# Side-chain swaps in an antibody Fv against a DUF2190 family protein

Target, a DUF2190 family protein: MPINNQTYNPLMTLTVVAGEALPANRFVDYSGNLCSAAKAALGATEIAWNNGDTASIITLGIAIVETADDFYKGDVVCTGANGKAANQSGSDPVVGRALDDASSGNYLRVLLTH

Starting Fv (heavy chain H: and light chain L:, each numbered sequentially): VH: QVQLQESGPGLVAPSQSLSITCTVSGFSLTRSNINWVRQPPGKGLEWLGMIRFSGNTAYNSALKSRLSISKDNSKSQVFLKMNSLHTDDTARYYCARIDHGLLKYWGQGTTLTVSS VL: DIVLTQSPASLSASVGETVTITCRASGNINKDLAWYQQKQGKSPQLLVYYAYLLQDGVPSRFSGSGSGTQYSLKINSLQPEDFGSYYCQHYYNKTWTFGGGTKLEIK

In silico complex, binder last:
């Protein structure tokens, strides 16, 4: 299911200075960089940001994130390569729960958890 | 430990069909995507296709008409089938598991020779 | 489909030298690019992802760079264990395509 017919519901955004170019729909870490795989995320981008921008990051609610793995609805969501959504491996920090079934290379509504 | 091991016939005549098995351990196929990659002798790597944990498949468009990937979750096995073999299909065949969107875990590969 | 063109196809260098391998994509892959090392007789091993991020356990003498359609892998102070083949690979837009490879040989 593409994201264009799905709603998302950002409840809270925070700003961070982007430490690099940030694509839309990706997890961002607490330093304003694209989140690395298996790391804690501050939240997700809604739009793309340039290096040095004051980026708006969705930290609470529902965000749309590009997938690196396949998901079933209700699956645990962790960070993957390039700040994409991935399945949990081992003790990966959880960033949310999947609201959709999704294939890798697609988009997923993530209910963010903290 | 995550492990993948390929096994196949070794030598096959042209025009016949290939079946290679990837046996996995240390993880479940119900939650893993498995890719097939081949490497002709002295040549580079060529992605062949993948099977998703759902059972859905994707294939290299140049080879799609000859490829079929399937699996048996209960036996922890993934199968690569290729029809209408010719000598250009001589290669080392690998299976690999995606982890966090990357091809991190590879089997040792199995060699297929297509020869009369 | 996006095609990756690697150059050079082969490269000879001495231990201690610095080498650079390039990978050009036929379209923008937005840094969805990985580098693999393959030693003779072994399976490929991931070195770099997202064009510049090192996989855990990879020595810091390896570095990746690039964006858009132009990417490179740099190896500083070559060690004997660095000789082998190197492949770029994109994972942009639901496909996985490898470059043609670069064979790095001891001079």
């Amino acid at each position: 299911m593409p994201i264009n017919n799905q709603t998302y519901n950002p409840l809270m955004t925070l700003t961070v200075v982007a430490g690099e170019a940030l694509p839309a729909n990706r997890f961002v870490d607490y330093s304003g960089n694209l989140c690395s795989a298996a790391k804690a995320a501050l939240g997700a981008t809604e739009i793309a940001w340039n290096n040095g921008d004051t980026a708006s990051i969705i930290t609470l609610g529902i965000a749309i994130v590009e997938t690196a793995d396949d998901f079933y609805k209700g699956d645990v969501v962790c960070t993957g390569a390039n700040g994409k959504a991935a399945n949990q491996s081992g003790s990966d920090p959880v960033v949310g729960r999947a609201l959709d079934d999704a294939s890798s290379g697609n988009y997923l509504r993530v209910l963010l958890t903290h | 430990q995550v492990q993948l091991q390929e096994s196949g016939p070794g030598l096959v005549a042209p025009s016949q069909s290939l079946s290679i098995t990837c046996t996995v351990s240390g993880f479940s196929l119900t939650r893993s995507n498995i890719n097939w990659v081949r490497q002709p002798p002295g040549k580079g790597l060529e992605w062949l296709g993948m099977i998703r944990f759902s059972g859905n498949t994707a294939y290299n468009s140049a080879l799609k008409s000859r490829l079929s990937i399937s699996k048996d979750n209960s036996k922890s096995q993934v199968f690569l089938k290729m029809n209408s073999l010719h000598t250009d299909d001589t290669a080392r065949y690998y299976c690999a598991r995606i982890d966090h969107g990357l091809l991190k875990y590879w089997g040792q590969g199995t060699t297929l020779t297509v020869s009369s | 489909d996006i095609v990756l063109t690697q150059s050079p196809a082969s490269l000879s260098a001495s231990v201690g030298e610095t080498v650079t391998i390039t990978c050009r994509a036929s379209g923008n892959i937005n840094k969805d690019l990985a580098w693999y090392q393959q030693k003779q007789g072994k399976s490929p091993q991931l070195l770099v992802y997202y064009a510049y991020l090192l996989q855990d356990g990879v020595p810091s003498r390896f570095s990746g760079s690039g964006s858009g359609t132009q990417y490179s892998l740099k190896i500083n102070s070559l060690q004997p264990e660095d000789f082998g083949s190197y492949y770029c690979q994109h994972y942009y837009n639901k496909t996985w395509t490898f470059g043609g490879g670069t064979k790095l040989e001891i001079k």

All structures and outcomes here were predicted by a model, not observed in an experiment.

## Step 1: H:Gly101Phe

The H:Gly101Phe variant was predicted to bind less strongly than the starting design, which remained the incumbent. This CDR-H3 glycine had only grazed target Ala68 and Asp69. With phenylalanine, the complex could not be modelled reliably, perhaps because a ring found no room there.

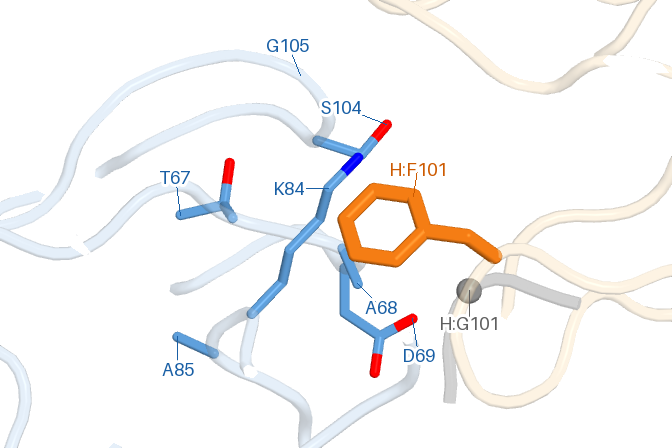
H:Gly101Phe overlaid on the earlier pose, with the old residue gray, the new one orange, and target residues including Ala68 and Asp69 blue. These views use one predicted model apiece and draw its polar contacts as dashes; only those that persist from model to model count as bonds in the text.

## Step 2: H:Asp99His

Incorporating H:Asp99His reduced predicted affinity, and the swap was dropped. The CDR-H3 aspartate had merely brushed target Ser89, and the variant's placement was uncertain, so the contacts did not explain the loss.

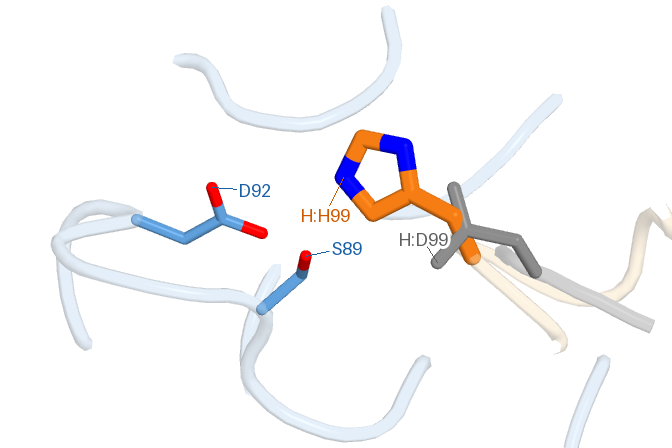
H:Asp99His beside target Ser89 and Asp92.

## Step 3: H:Ile98Val and L:Tyr50Lys

The computed verdict on H:Ile98Val with L:Tyr50Lys was an impaired binder, and neither was kept. H:Ile98 had scarcely reached target Ala68 and Asp69, whereas L:Tyr50 in CDR-L2 had rested against target Leu34 and Asn82. No dependable pose emerged. Lost ring packing was a plausible cause, though the swaps were not separated.

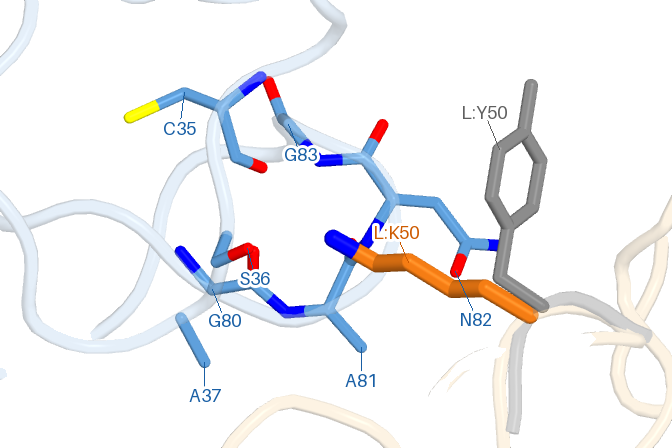
L:Tyr50Lys overlaid on the earlier pose, near target Ser36, Ala37, Ala81 and Asn82.

## Step 4: H:Gly101Glu

H:Gly101Glu made the Fv a looser predicted binder than the incumbent and was discarded. The variant had no clear pose. A carboxylate near target Asp69 could have been repelled, but since neutral phenylalanine also lost, a need for glycine's small size or flexibility fitted both results better.

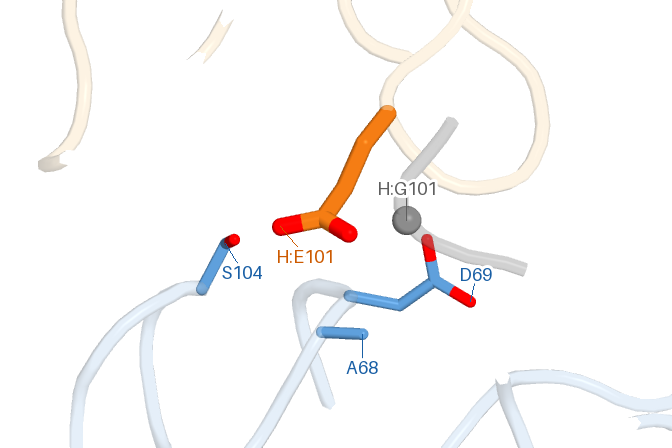
H:Gly101Glu with target Ala68, Asp69 and Ser104.

## Step 5: L:Asp32Glu

The L:Asp32Glu variant was predicted to bind more strongly and became the incumbent. The CDR-L1 aspartate had hydrogen-bonded to target Asn82 and paired with Lys84, while lying near the like charge of Glu66. Glutamate gave up that hydrogen bond but formed salt bridges with both target Arg26 and Lys84. Its extra methylene probably brought the second positive charge within reach.

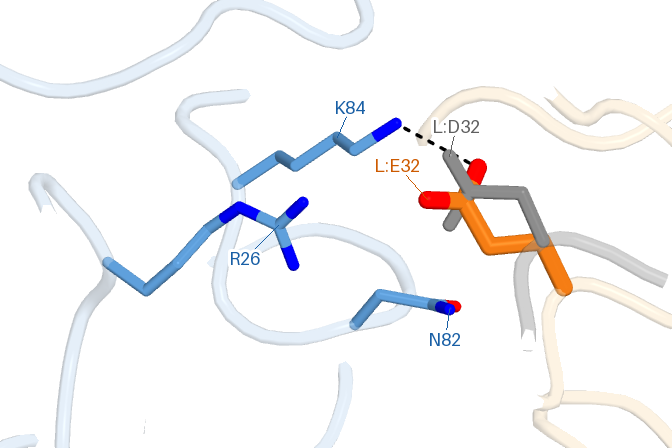
L:Asp32Glu among target Arg26, Asn82 and Lys84.

## Step 6: H:Arg31Val and H:His100Gln

Incorporating H:Arg31Val and H:His100Gln sharply reduced predicted affinity, so the incumbent stood. H:Arg31 in CDR-H1 had formed a salt bridge with target Asp75. H:His100 in CDR-H3 had nestled against target Ala37, Ala38, Gly80 and Ala86, hydrogen-bonding to Asp92 and, backbone to backbone, to Ala81. The variant could not be placed confidently, and either the lost charge or the lost ring might have been responsible.

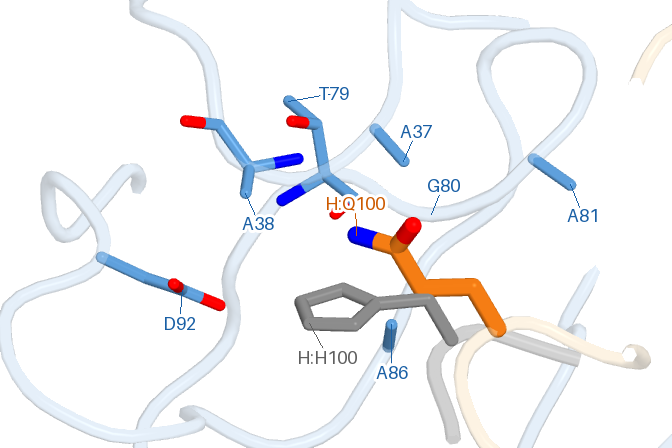
H:His100Gln overlaid on the earlier pose, near target Ala37, Ala38, Ala81, Ala86 and Asp92.

## Step 7: H:Arg52Tyr

For H:Arg52Tyr, the modelled verdict was a severely impaired binder, and the swap was rejected. The CDR-H2 arginine had lain against target Asp70, formed a salt bridge with it and hydrogen-bonded to Ser104. Tyrosine yielded no trustworthy complex, probably because a rigid, neutral ring could not replace a flexible cation beside that acid.

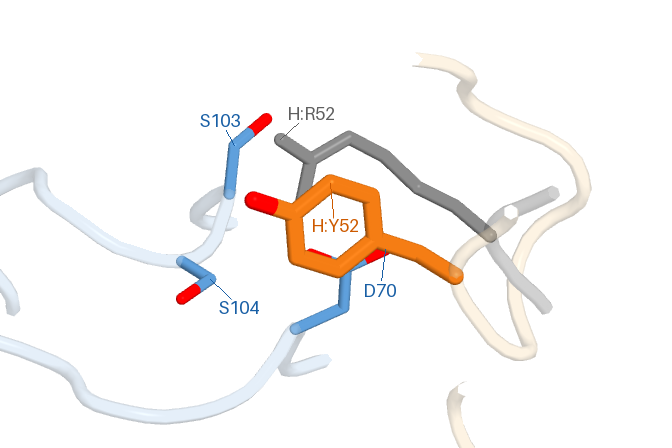
H:Arg52Tyr with target Asp70, Ser103 and Ser104.

## Step 8: H:Leu102Ile

H:Leu102Ile gave a far looser predicted binder and was not kept. The CDR-H3 leucine had leaned on target Ala81, and its isomer left the pose unresolved. Branching nearer the backbone may have disturbed the loop, but that contact alone did not explain so large a loss.

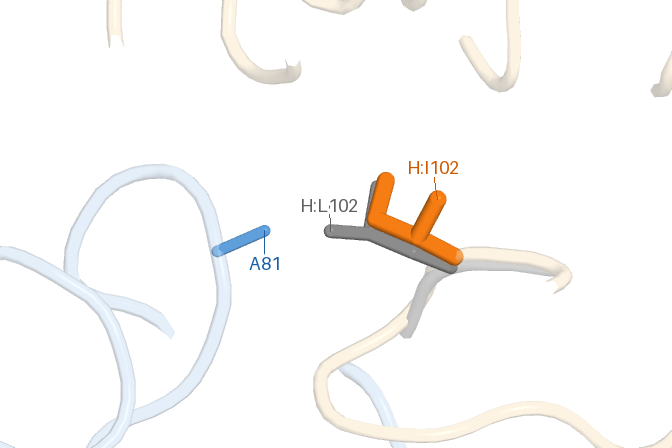
H:Leu102Ile overlaid on the earlier pose, beside target Ala81.

## Step 9: H:Arg31His and L:Tyr50Leu

The variant with H:Arg31His and L:Tyr50Leu was predicted to bind much less strongly and was set aside. Its binding mode was uncertain. Histidine, shorter and mostly neutral, was unlikely to preserve the salt bridge to target Asp75. Leucine lacked both the ring that met target Leu34 and Asn82 and the hydroxyl of a tyrosine that, in this incumbent, also hydrogen-bonded to Glu20.

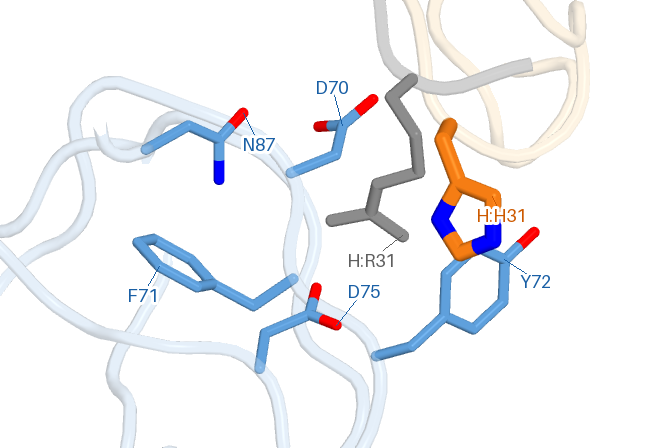
H:Arg31His near target Asp70, Tyr72 and Asp75.

## Step 10: H:Ile98Thr and L:Glu32Asp

Incorporating H:Ile98Thr and L:Glu32Asp greatly lowered computed affinity, and both were dropped. H:Ile98 had only skimmed target Asp69, while L:Glu32 had bridged target Arg26 and Lys84. No reliable pose remained. Shortening the acid presumably undid the gain of step 5, although threonine may have added to the damage.

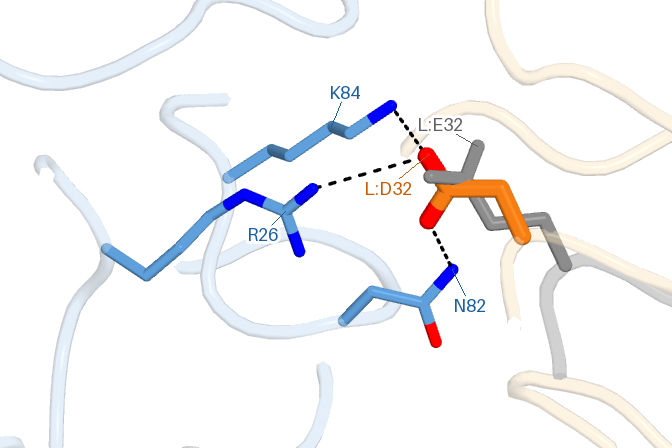
L:Glu32Asp among target Arg26, Asn82 and Lys84.

## Step 11: L:Tyr50Leu

The predicted verdict on L:Tyr50Leu alone was a heavily impaired binder, leaving the incumbent unchanged. Tyrosine had hydrogen-bonded to target Glu20 and packed against Leu34 and Asn82, whereas leucine gave no convincing complex. This swap thus sufficed for a large loss like that of step 9, suggesting that hydrophobicity alone was not enough here.

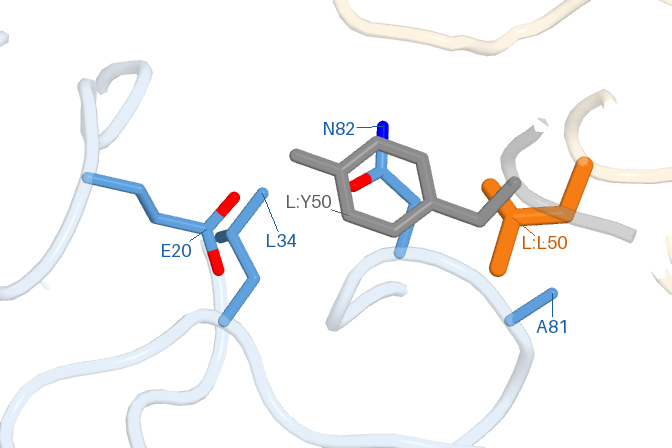
L:Tyr50Leu with target Glu20, Leu34, Ala81 and Asn82.

## Step 12: L:Leu53Tyr

L:Leu53Tyr made the modelled binding far looser and was discarded. The CDR-L2 leucine had made only glancing contact with target Ser36, and the variant's pose was doubtful. Crowding by the larger ring was possible, but the contacts offered no clear explanation.

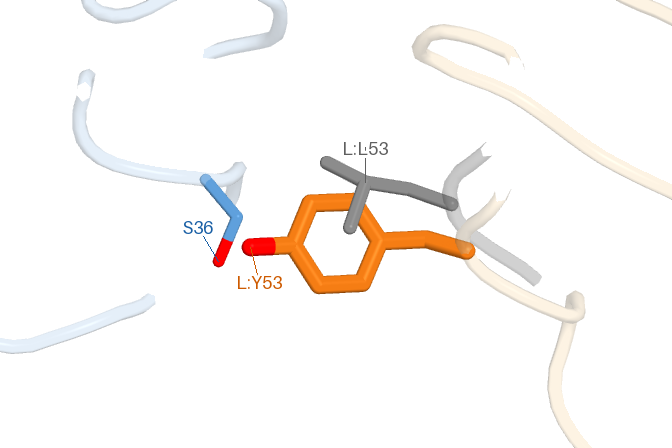
L:Leu53Tyr beside target Ser36.

## Step 13: H:Phe53Leu

The H:Phe53Leu variant was expected to bind far less strongly and was not retained. The CDR-H2 phenylalanine had lain across target Asp70, Phe71 and Tyr72. With leucine, the model found no settled arrangement, suggesting that this partly aromatic patch needed a broad, flat partner.

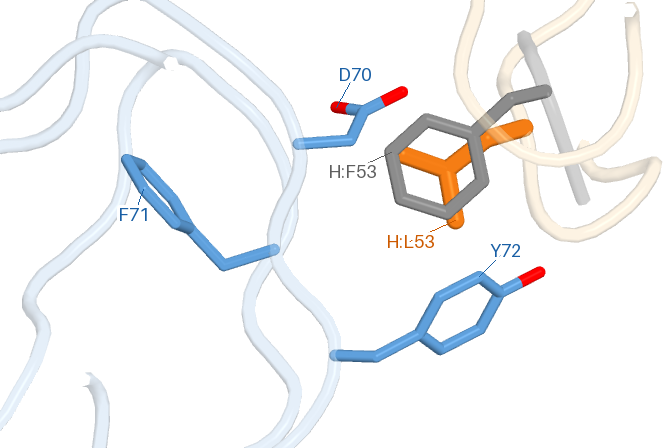
H:Phe53Leu with target Asp70, Phe71 and Tyr72.

## Step 14: H:Asn33Arg and L:Lys94Asn

Incorporating H:Asn33Arg and L:Lys94Asn boosted predicted affinity, and both entered the incumbent. H:Asn33 in CDR-H1 had been only lightly in touch with target Asp70. Arginine packed against that residue, formed a salt bridge with Asp69, and hydrogen-bonded to Ser104 and the Ala68 backbone. In CDR-L3, L:Asn94 kept lysine's packing against target Gly105 and added a hydrogen bond to Ser104.

Elsewhere, H:Arg31 gained packing against target Tyr72, while H:Phe53 lost it with target Phe71. Another cation seemed well suited to this acidic loop, but neither swap could be credited alone.

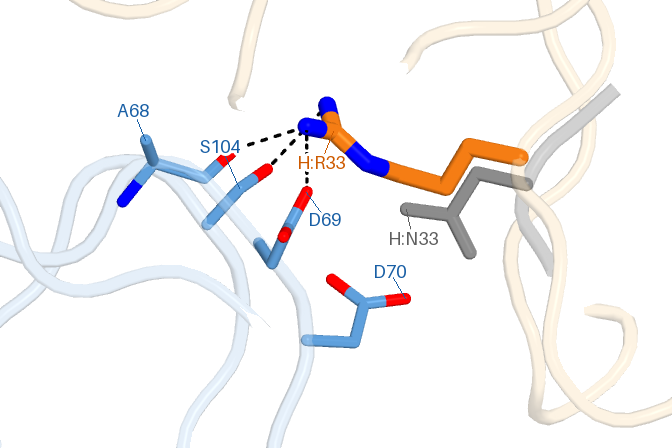
H:Asn33Arg among target Ala68, Asp69, Asp70 and Ser104.

## Step 15: L:Tyr91Glu

The computed verdict on L:Tyr91Glu was a greatly improved binder, which became the incumbent. The CDR-L3 tyrosine had packed against and hydrogen-bonded to target Asn82, yet glutamate made no persistent target contact.

Around it, L:Glu32 gained packing against target Asn82 and no longer lay close to target Glu66. L:Asn94 added a hydrogen bond to the target's Ser104 backbone. L:Tyr52 gained packing against target Glu20, while L:Tyr50 lost its packing and hydrogen bond there. Removing the ring may have let the light chain settle more favorably, though the evidence was indirect.

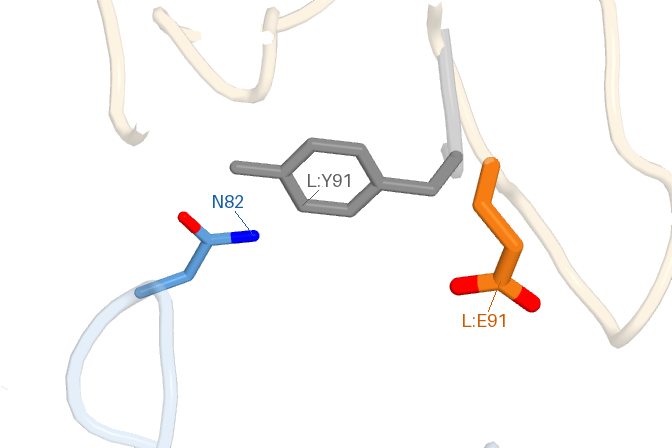
L:Tyr91Glu beside target Asn82.

## Step 16: H:Leu102Phe and L:Tyr52Phe

H:Leu102Phe with L:Tyr52Phe made a far looser predicted binder, and neither was kept. H:Leu102 had rested on target Ala81, and L:Tyr52 in CDR-L2 had packed against and hydrogen-bonded to target Glu20. The variant could not be positioned reliably. Added bulk at the first site or the missing hydroxyl at the second could have accounted for this.

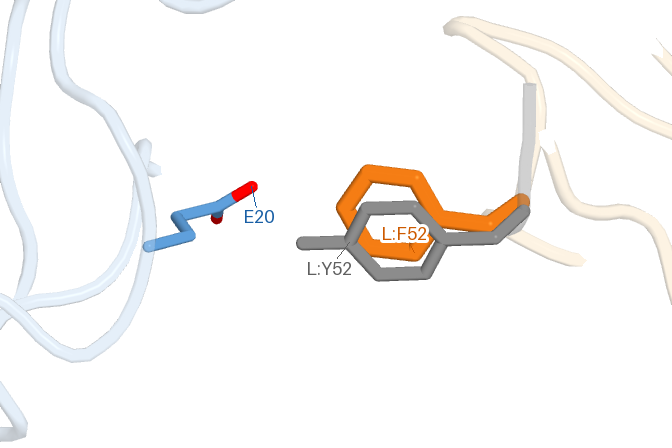
L:Tyr52Phe overlaid on the earlier pose, beside target Glu20.

## Step 17: H:Arg31Leu and H:Arg33Asn

The variant with H:Arg31Leu and H:Arg33Asn was predicted to bind much less strongly, so both arginines stayed. They had formed salt bridges with target Asp75 and Asp69, respectively, alongside packing against Tyr72 and Asp70. No credible pose survived, plausibly because CDR-H1 had lost its charge match to this acidic stretch.

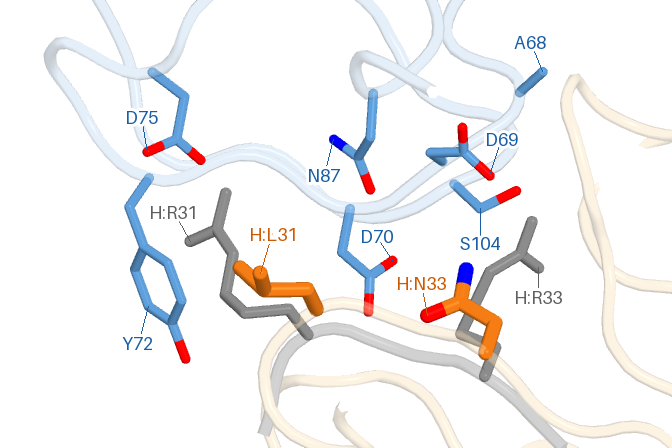
H:Arg33Asn and H:Arg31Leu near target Asp69, Asp70, Tyr72 and Asp75.

## Step 18: H:His100Arg

Incorporating H:His100Arg reduced predicted affinity, and histidine was retained. Arginine preserved the backbone hydrogen bond with target Ala81 and the packing against Ala38 and Ala86, and it turned the hydrogen bond to Asp92 into a salt bridge. However, it lost packing against Ala37 and Gly80. The ring's snug fit apparently mattered more than the added ion pair.

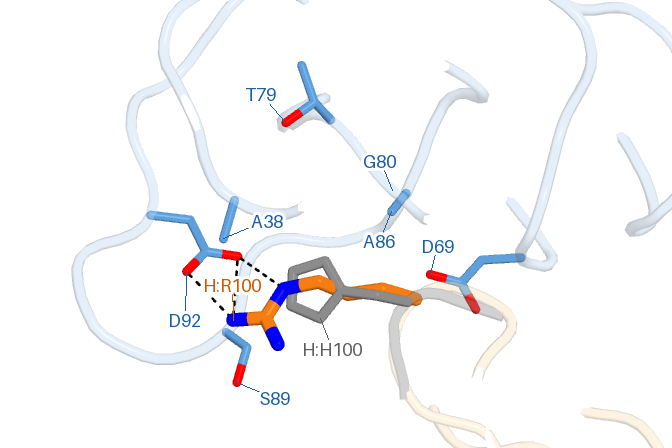
H:His100Arg among target Ala38, Gly80, Ala86 and Asp92.

## The final design and what the target wanted

The best design came from step 15 and carried H:Asn33Arg, L:Asp32Glu, L:Tyr91Glu and L:Lys94Asn. It was predicted to bind far better than the start, with a confidently modelled interface.

Final Fv: VH: QVQLQESGPGLVAPSQSLSITCTVSGFSLTRSRINWVRQPPGKGLEWLGMIRFSGNTAYNSALKSRLSISKDNSKSQVFLKMNSLHTDDTARYYCARIDHGLLKYWGQGTTLTVSS VL: DIVLTQSPASLSASVGETVTITCRASGNINKELAWYQQKQGKSPQLLVYYAYLLQDGVPSRFSGSGSGTQYSLKINSLQPEDFGSYYCQHEYNNTWTFGGGTKLEIK

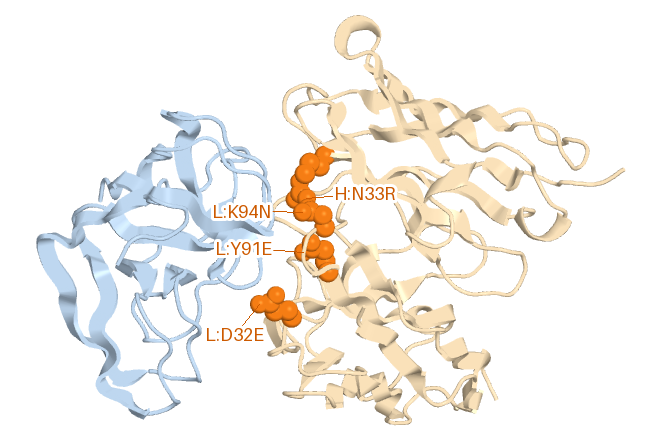
The whole final complex, with the target pale blue, the binder pale orange and side chains that differ from the start as orange spheres.

On the heavy chain, the predictions favored positive charge from H:Arg31, H:Arg33 and H:Arg52, facing target Asp75, Asp69 and Asp70, with aromatic H:Phe53 against target Tyr72. In CDR-H3 they favored close fit: H:His100 among small target residues, a flexible H:Gly101, and H:Leu102 on target Ala81.

On the light chain, they favored the longer acid L:Glu32, reaching target Arg26 and Lys84, along with L:Tyr50 against target Leu34 and Asn82, and L:Glu91 over tyrosine. Support for hydrogen bonding by L:Tyr52 to target Glu20 and L:Asn94 to target Ser104 came only from paired swaps, as did that for the CDR-H1 arginines.

The predictions argued against removing those arginines, trading interface rings for leucine, reshaping CDR-H3, or assuming that lightly contacting residues such as H:Asp99 and L:Leu53 were free to change.